# Nanobody swaps against a bacterial DUF4286 domain-containing protein

Target, a bacterial DUF4286 domain-containing protein: MATVLFMVKASIPKEKEEAFNRWYDEVHVPMFLQFNGAVSARRYKAILGEDKYQYLAMYELKDEATFQKLMDSDHFKALKADYDAKFGSVSERARVAYVQVFP

Starting nanobody, numbered sequentially along the chain: EVQLLESGGGEVQPGGSLRLSCAASGFAISRYVMSWYRQAPGKQREWVSTITTDGSTHYAESVKGRFTISRDNAKNTLYLQMSSLRAEDTAVYYCAATGPNRPTREYPDYWGQGTLVTVKP

Predicted complex (target, then binder):
């Protein structure tokens, strides 16, 4: 079954970075992973290229139907609301998703 | 040994109130994202509410304004105060815990056995 990668890129000012990463790792990712059908979550920091966003959260979902359920869920609305309340004024995000085409 | 043990379920009239408890042992709930889920007969389990490690609370739209999640870290116990109950709230309610330190894919990390809430028609 083809999986889906849901990726959330984020910017954060240097002075907020430590608190943002601690919250993301300890609060936001665990809250995401409670969604049924979430397979994994990993976070990455940009190391090459010109990118406005320094951080990438990469979530794998078991299939496209599960991804659509996530997008329509109250669970995802709560994830966005918590982010917005804590970091929305200082952090910008870009969201993209890809369905697995190989293997 | 980790356990989550729900209690407080029962029968109630529409518009009534119940308070569910989830006693945790084997880990500190203060270090985990704690959640309530429910499963009505013939339906998939659905998310109800979450309290994060920093104390922020979140609710499914269907229960917002009627249910309140809370915790007592000293008693290692999670609560769900339910009010203005409706027939559609009838379900088995489960508590669940998810921690930050896991390389493997069994999420939530821990589940309770469930407690039945029945709202009479």
């Amino acid at each position: 079954m083809a999986t889906v990668l849901f990726m959330v890129k984020a910017s954060i000012p240097k002075e907020k970075e430590e608190a943002f990463n601690r919250w993301y790792d300890e609060v936001h990712v665990p809250m995401f992973l409670q969604f049924n059908g979430a397979v994994s979550a990993r976070r990455y920091k940009a190391i090459l290229g010109e990118d406005k966003y320094q951080y990438l959260a990469m979530y794998e979902l078991k299939d496209e139907a599960t991804f659509q359920k996530l997008m329509d869920s109250d669970h995802f609305k709560a994830l966005k609301a918590d982010y917005d309340a804590k970091f929305g004024s200082v952090s910008e995000r870009a969201r993209v998703a890809y369905v697995q085409v190989f293997p | 040994e980790v356990q989550l043990l729900e209690s407080g379920g029962g029968e109630v009239q529409p518009g009534g109130s119940l308070r569910l408890s989830c006693a945790a042992s084997g880990f500190a709930i203060s270090r985990y994202v704690m959640s309530w889920y429910r499963q009505a007969p013939g339906k998939q389990r659905e998310w109800v509410s979450t309290i994060t490690t920093d104390g922020s609370t979140h609710y499914a739209e269907s229960v917002k304004g009627r249910f309140t999640i809370s915790r007592d870290n000293a008693k290692n116990t999670l609560y769900l105060q339910m009010s203005s109950l409706r027939a559609e709230d009838t379900a088995v309610y489960y508590c669940a815990a998810t921690g930050p330190n896991r390389p493997t894919r069994e999420y939530p990390d821990y589940w309770g056995q469930g407690t039945l809430v029945t709202v009479k028609p």

The structures and outcomes here are all computed predictions, and no binding was measured.

## Mutant 1

Binder His58 rests against target Met31, Ala78 and Asp82, while binder Pro100 grazes target Asp25, Glu26 and Pro30. What follows from His58 to Leu with Pro100 to Glu?

Prediction: The pair is predicted to destabilize the complex greatly, and no reliable pose emerges. Leucine may fit poorly by the target's charged Asp82, and glutamate may be repelled by its Asp25 and Glu26. The starting design remains the running best.

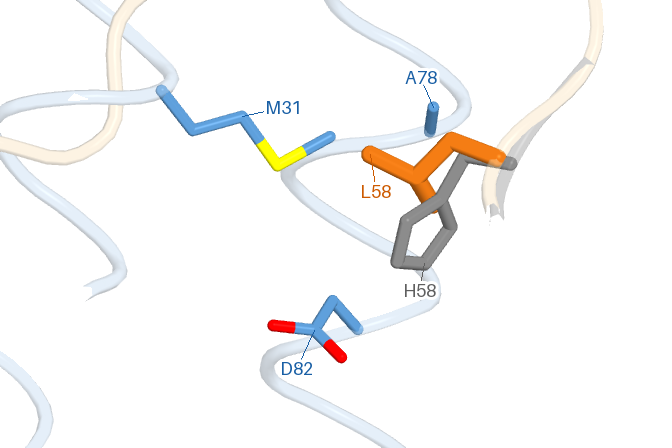
His58 to Leu beside target Met31, Ala78 and Asp82, with the old side chain gray, the new one orange and target residues blue. Throughout, dashed lines are the polar contacts of just the one model drawn; the text follows the consensus of the predictions, so the two can differ.

## Mutant 2

What happens with Thr50 to Tyr, Arg105 to Val and Tyr107 to Asn? Binder Thr50 brushes target Met31 and Gln34, the arginine touches target Val39, and Tyr107 lies on target Leu33.

Prediction: Predicted affinity is far lower, and the binder cannot be placed with confidence. A ring at position 50 may crowd the interface, while asparagine offers target Leu33 little nonpolar surface.

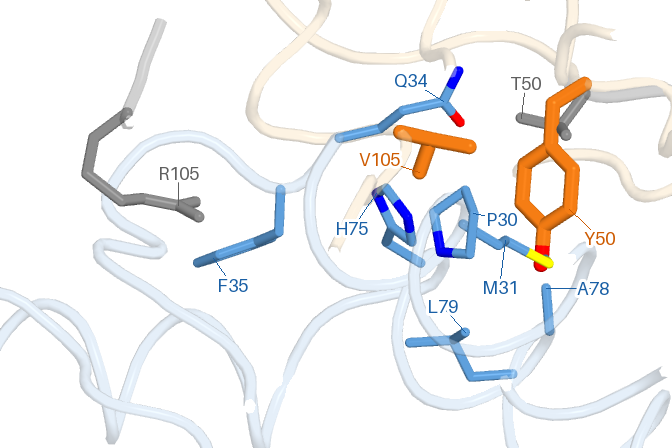
Thr50 to Tyr and Arg105 to Val, with target Met31, Gln34 and His75.

## Mutant 3

Binder Val33, in CDR1, sits against target Pro30, Met31 and Gln34, with a backbone hydrogen bond to the last. Binder Arg105 meets target Val39. How do Val33 to Gln and Arg105 to His fare?

Prediction: The calculation strongly disfavors them and settles on no pose. A longer, polar side chain plausibly suits valine's largely nonpolar niche poorly.

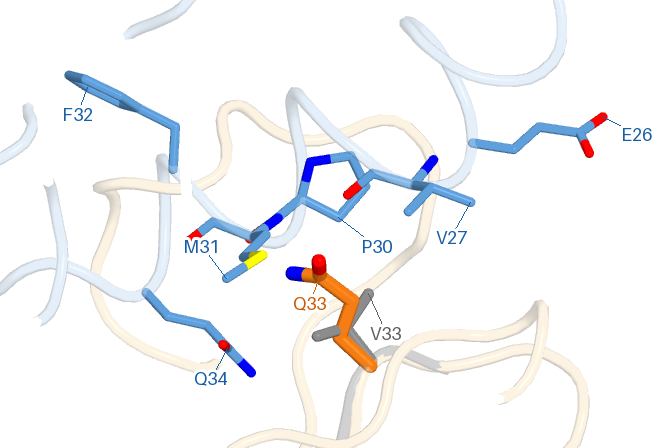
Val33 to Gln among target Pro30, Met31 and Gln34.

## Mutant 4

Binder Thr52 contacts target Val27, and binder Tyr107 covers target Leu33. What do Thr52 to Gln and Tyr107 to Val do?

Prediction: They are expected to hurt badly. The new contacts are uncertain, but glutamine may be too long beside target Val27, and valine too short to replace the ring.

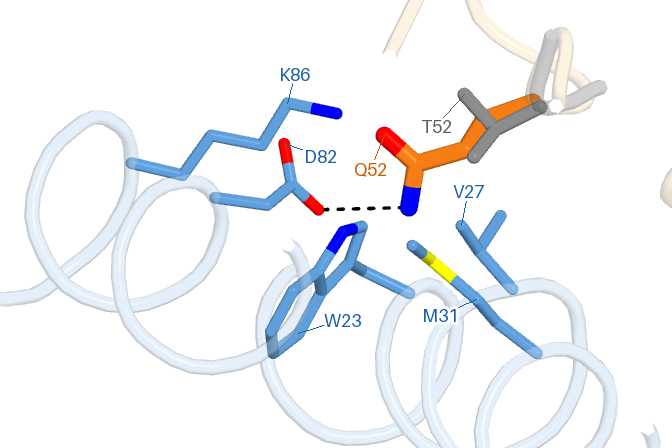
Thr52 to Gln near target Trp23, Val27 and Met31.

## Mutant 5

How does the complex respond to Met34 to Tyr, Thr98 to Trp and Arg105 to Ser? Binder Met34 skims target Gln34, binder Thr98 hydrogen-bonds to that glutamine and touches target Pro30, and binder Arg105 meets target Val39.

Prediction: A large destabilization is predicted, with no dependable pose. Tryptophan probably overfills the space at position 98, though the other swaps may contribute.

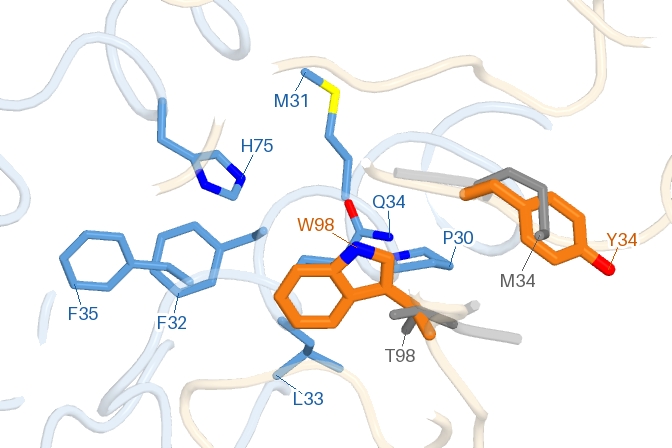
Thr98 to Trp and Met34 to Tyr, with target Pro30, Leu33 and Gln34.

## Mutant 6

Binder Ser35 hydrogen-bonds to target Gln34, binder Asp54 forms a salt bridge with target Lys86, and binder Gly99 just reaches target Pro30. What comes of Ser35 to Lys, Asp54 to Val and Gly99 to Tyr?

Prediction: Predicted affinity is much lower, and the pose is unresolved. Losing the hydroxyl and the negative charge while adding bulk could explain this.

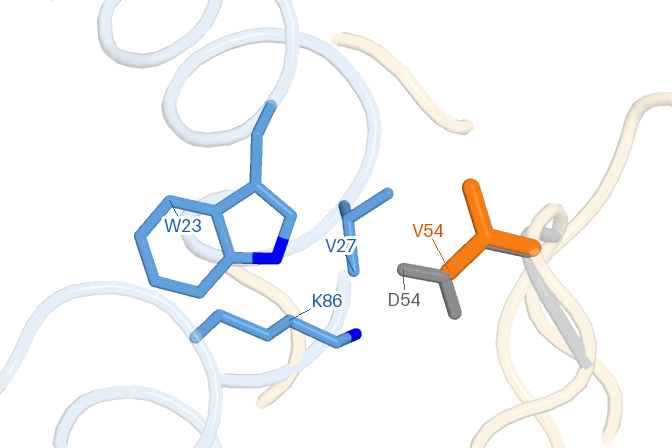
Asp54 to Val beside target Trp23, Val27 and Lys86.

## Mutant 7

With binder Thr52 on target Val27 and binder Tyr107 on target Leu33, what is the effect of Thr52 to Arg and Tyr107 to Phe?

Prediction: This mutant is heavily disfavored and yields no trustworthy pose. As with glutamine earlier, a long side chain may not fit position 52, although the missing tyrosine hydroxyl could also matter.

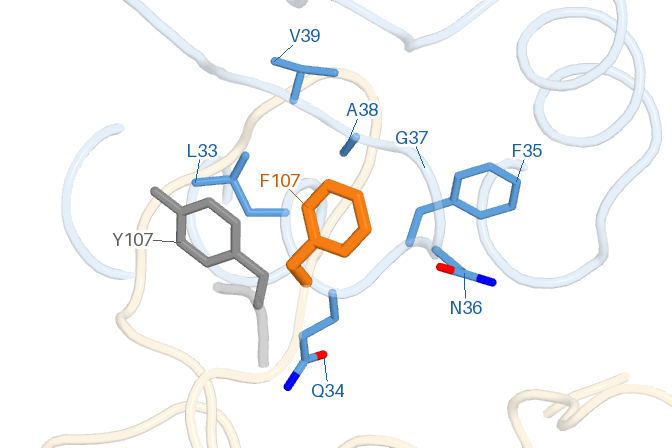
Tyr107 to Phe near target Leu33, Gln34 and Val39.

## Mutant 8

Binder Thr53 lightly touches target Glu26 and Val27, and binder Asp109 has no lasting partner. What about Thr53 to Pro with Asp109 to Gln?

Prediction: The pair is predicted to stabilize the complex greatly, and this mutant becomes the running best. Pro53 settles on target Val27, and Gln109 hydrogen-bonds to the backbone of target Leu33. Binder Val33, Thr50 and Pro100 gain packing on target Val27, Met31 and Glu26 respectively, and binder Glu61 loses its like-charge encounter with target Asp74. Proline may stiffen CDR2, and shedding a negative charge may suit this acidic surface, but neither swap is tested alone.

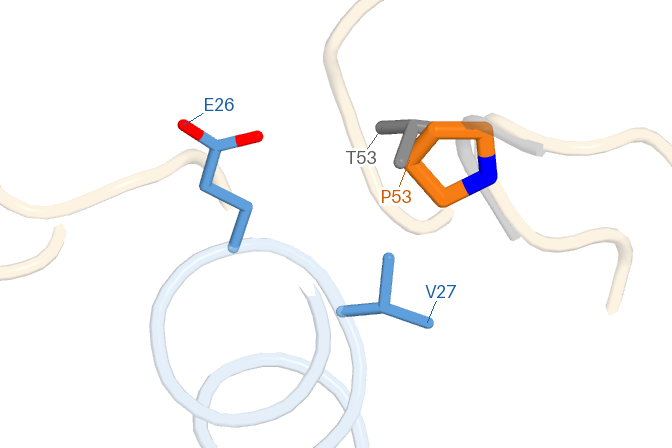
Thr53 to Pro beside target Glu26 and Val27.

## Mutant 9

In the new running best, Ser56 hydrogen-bonds to target Lys86, while binder Glu106 makes no consistent contact. How do Ser56 to Thr and Glu106 to Arg compare?

Prediction: They are expected to hurt substantially. Thr56 keeps the bond, Arg106 finds no partner, and binder Pro108 gains contact with target Gln34. However, binder Val33 and Thr50 lose their packing on target Val27 and Met31, and binder His58 loses a hydrogen bond to target Asp82. Threonine's branch may nudge CDR2 out of position.

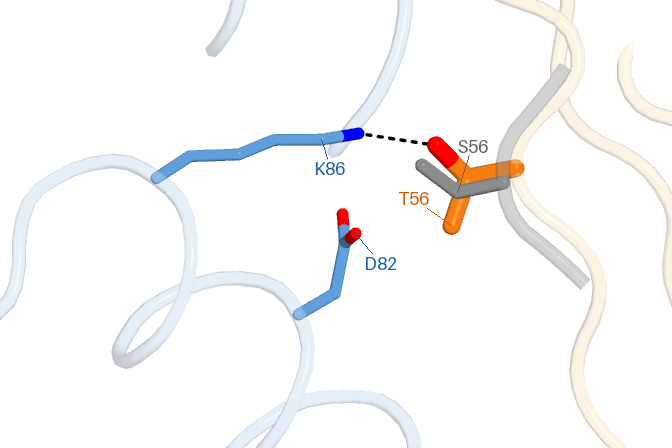
Ser56 to Thr beside target Asp82 and Lys86.

## Mutant 10

What results from Asp54 to Lys, His58 to Glu and Tyr107 to Phe? Asp54 pairs with target Lys86, His58 bonds to target Asp82 beside target Met31 and Ala78, and Tyr107 spans target Val29, Pro30 and Leu33.

Prediction: Far lower predicted affinity results, without a credible pose. Repulsion is a likely contributor, since lysine would face target Lys86 and glutamate target Asp82.

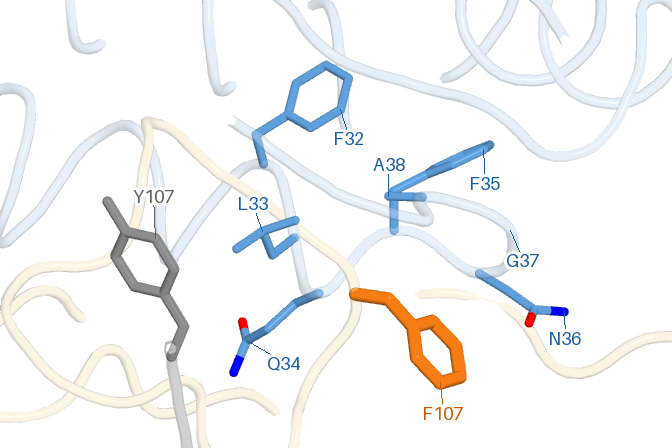
Tyr107 to Phe near target Phe32, Leu33 and Gln34.

## Mutant 11

Binder Pro53 leans on target Val27, and binder Ser56 bonds to target Lys86. Where do Pro53 to Val and Ser56 to Thr lead?

Prediction: The calculation sharply disfavors the pair and leaves the binder's placement in doubt. CDR2 may need proline's rigidity, but Thr56 also appeared in disfavored mutant 9, so either could be responsible.

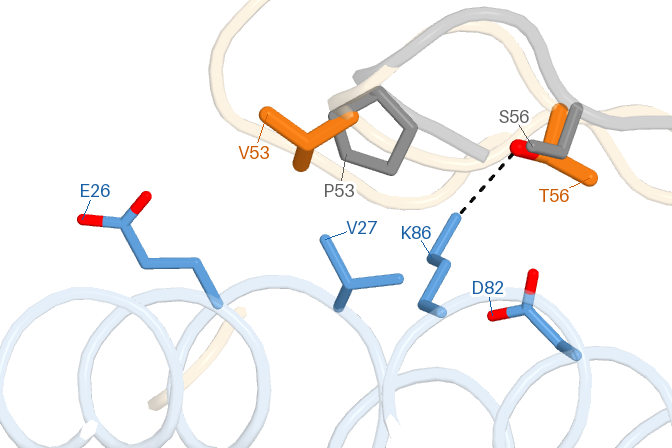
Ser56 to Thr and Pro53 to Val, with target Glu26, Val27, Asp82 and Lys86.

## Mutant 12

Binder Val33 nestles among target Val27, Pro30 and Met31, while binder Arg105 now lacks a regular contact. What do Val33 to Phe and Arg105 to Tyr bring?

Prediction: They are predicted to destabilize the complex severely, and no clear pose forms. Phenylalanine is nonpolar like valine, which suggests that size matters at position 33.

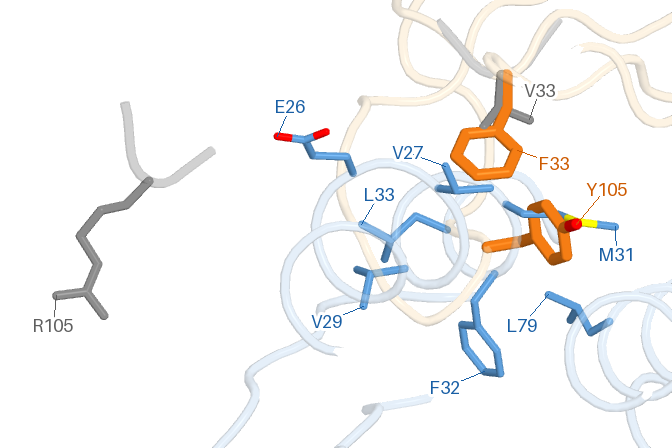
Val33 to Phe and Arg105 to Tyr, with target Val27, Met31 and Leu33.

## Mutant 13

How do His58 to Val, Ala96 to His and Thr98 to Asn fare? His58 contacts target Met31, Ala78 and Asp82, Ala96 grazes target Gln34, and Thr98 engages target Pro30 and Gln34.

Prediction: Predicted affinity is lower. Val58 hardly reaches target Met31, His96 only brushes target Gln34, and Asn98 bonds to the target's Pro30 backbone instead of its Gln34. Binder Val33 loses its hold on target Val27 and Gln34, and binder Trp47 leaves target Asp74. These losses apparently outweigh gains such as a salt bridge from binder Arg31 to target Glu26.

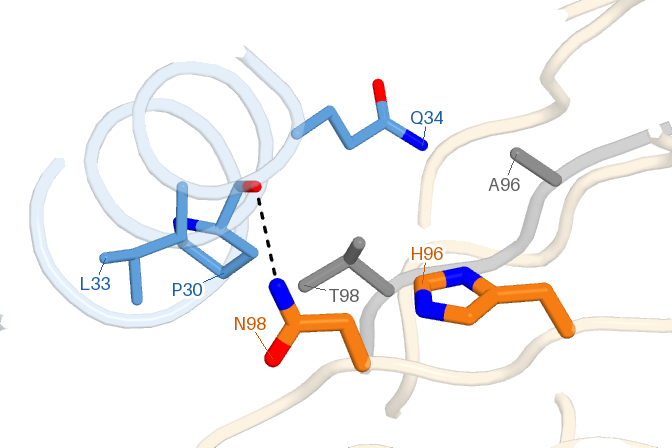
Thr98 to Asn and Ala96 to His, with target Pro30, Leu33 and Gln34.

## Mutant 14

In CDR3, Arg102 forms salt bridges with target Asp25 and Glu26, while binder Glu106 and Pro108 have no stable contacts. What follows from Arg102 to Tyr, Glu106 to Arg and Pro108 to Asp?

Prediction: The swaps are expected to help, and all three enter the running best. Tyr102 lies against target Glu26 and hydrogen-bonds to it, and binder Tyr107 gains packing on target Asp25. Arg106 and Asp108 find no steady partners. Close packing may be worth more here than exposed salt bridges, though the credit cannot be divided.

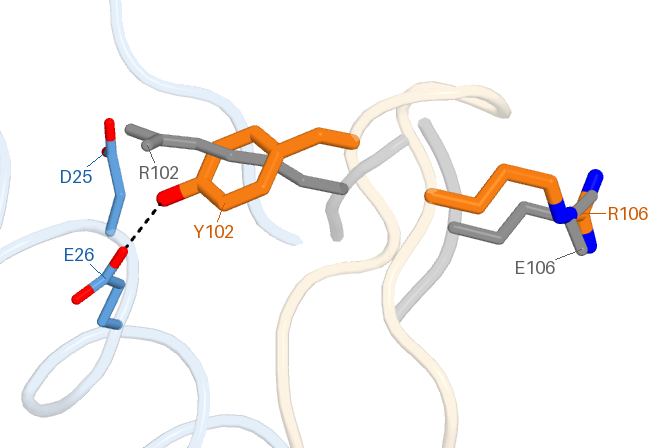
Arg102 to Tyr and Glu106 to Arg, with target Asp25 and Glu26.

## Mutant 15

Binder Val33 and Thr98 both engage target Pro30 and Gln34. Binder Tyr107 bonds to the target's Asp25 backbone and covers its Val29, Pro30 and Leu33. What happens with Val33 to His, Thr98 to Gln and Tyr107 to Gly?

Prediction: This combination is strongly disfavored, with no convincing pose. Larger residues probably crowd the center, while glycine removes the ring and its hydroxyl.

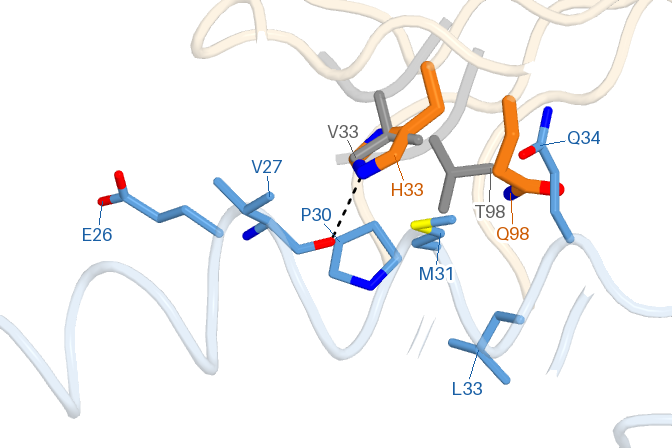
Val33 to His and Thr98 to Gln, with target Pro30, Met31 and Gln34.

## Mutant 16

Binder Ser56 bonds to target Lys86, and binder Ala96 sits at the edge of target Gln34. What is the effect of Ser56 to Gln and Ala96 to Thr?

Prediction: Predicted affinity is about the same, so neither swap is kept. Gln56 gives up the bond, but Thr96 presses against target Gln34 and binder Tyr37 gains a hydrogen bond to target His75. Gains and losses may cancel.

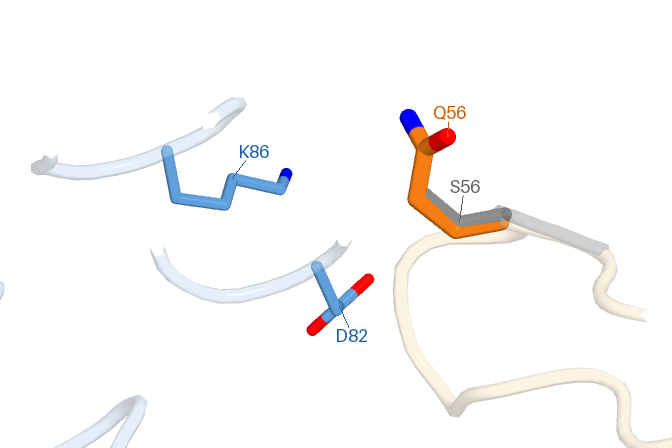
Ser56 to Gln beside target Asp82 and Lys86.

## Mutant 17

What comes of Val33 to Tyr, Ser35 to His and Pro53 to Met? Val33 and Pro53 both touch target Val27, and Val33 and Ser35 both bond to target Gln34.

Prediction: The calculation predicts marked destabilization and cannot place the binder reliably. Rings at positions 33 and 35 likely leave too little room for the target helix.

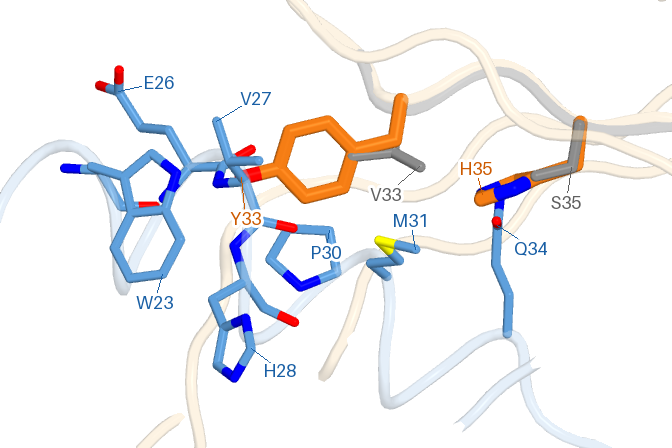
Val33 to Tyr and Ser35 to His, with target Val27, Pro30, Met31 and Gln34.

## Mutant 18

Binder Asp54 pairs with target Lys86, binder Tyr102 bonds to target Glu26, and binder Gln109 now only skims target Leu33 and Gln34. How do Asp54 to Trp, Tyr102 to His and Gln109 to His compare?

Prediction: Little change is expected, and the running best stands. Trp54 trades the salt bridge for packing on target Arg22, Trp23, Val27 and Lys86 and a hydrogen bond to target Glu26. His102 loses steady contact, His109 rests on target Leu33, and binder Ser56 gains a bond to target Asp82. The new contacts may offset those lost.

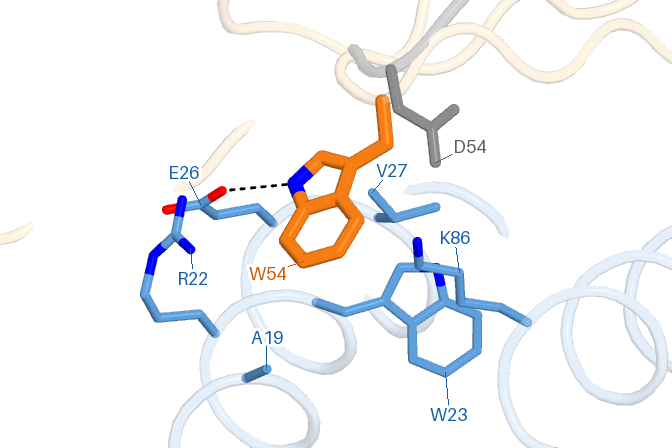
Asp54 to Trp among target Arg22, Trp23, Glu26, Val27 and Lys86.

## What this target wants

The best design overall is mutant 14, with far higher predicted affinity than the start. It carries Thr53 to Pro, Arg102 to Tyr, Glu106 to Arg, Pro108 to Asp and Asp109 to Gln.

Final sequence: EVQLLESGGGEVQPGGSLRLSCAASGFAISRYVMSWYRQAPGKQREWVSTITPDGSTHYAESVKGRFTISRDNAKNTLYLQMSSLRAEDTAVYYCAATGPNYPTRRYDQYWGQGTLVTVKP

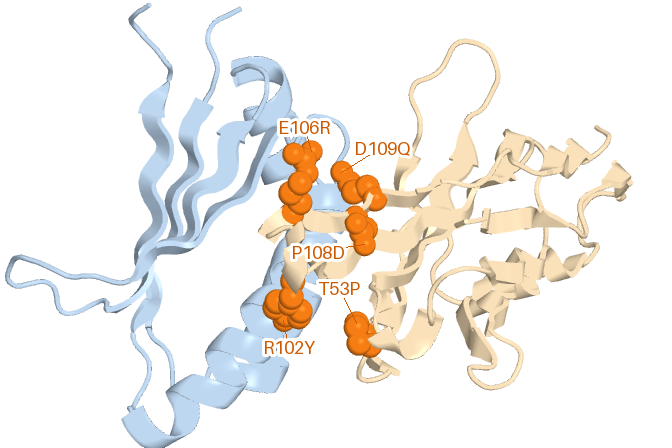
The final complex, with the target pale blue, the binder pale orange and side chains that differ from the start as orange spheres.

Because swaps always came in groups, preferences at single positions are inferences. At the center, the predictions favor compact side chains: binder Val33, Thr52, Pro53 and Thr98 cover the patch formed by target Val27, Pro30 and Met31. Binder Ser35, Tyr37 and Thr98 join Val33 in hydrogen bonding to target Gln34.

On one flank, they favor binder tyrosines at 102 and 107, which combine packing with hydrogen bonds to target Glu26 and Asp25. On the other, binder Trp47 lies across target Asp74, His75 and Ala78, His58 bonds to target Asp82, and binder Asp54 and Ser56 meet target Lys86. The contacts with that lysine appear replaceable when others compensate.

The predictions argue against larger side chains at binder positions 33, 35, 52 and 98, threonine at 56, replacing Pro53, His58 or Tyr107, and placing like charges opposite target Asp82 and Lys86.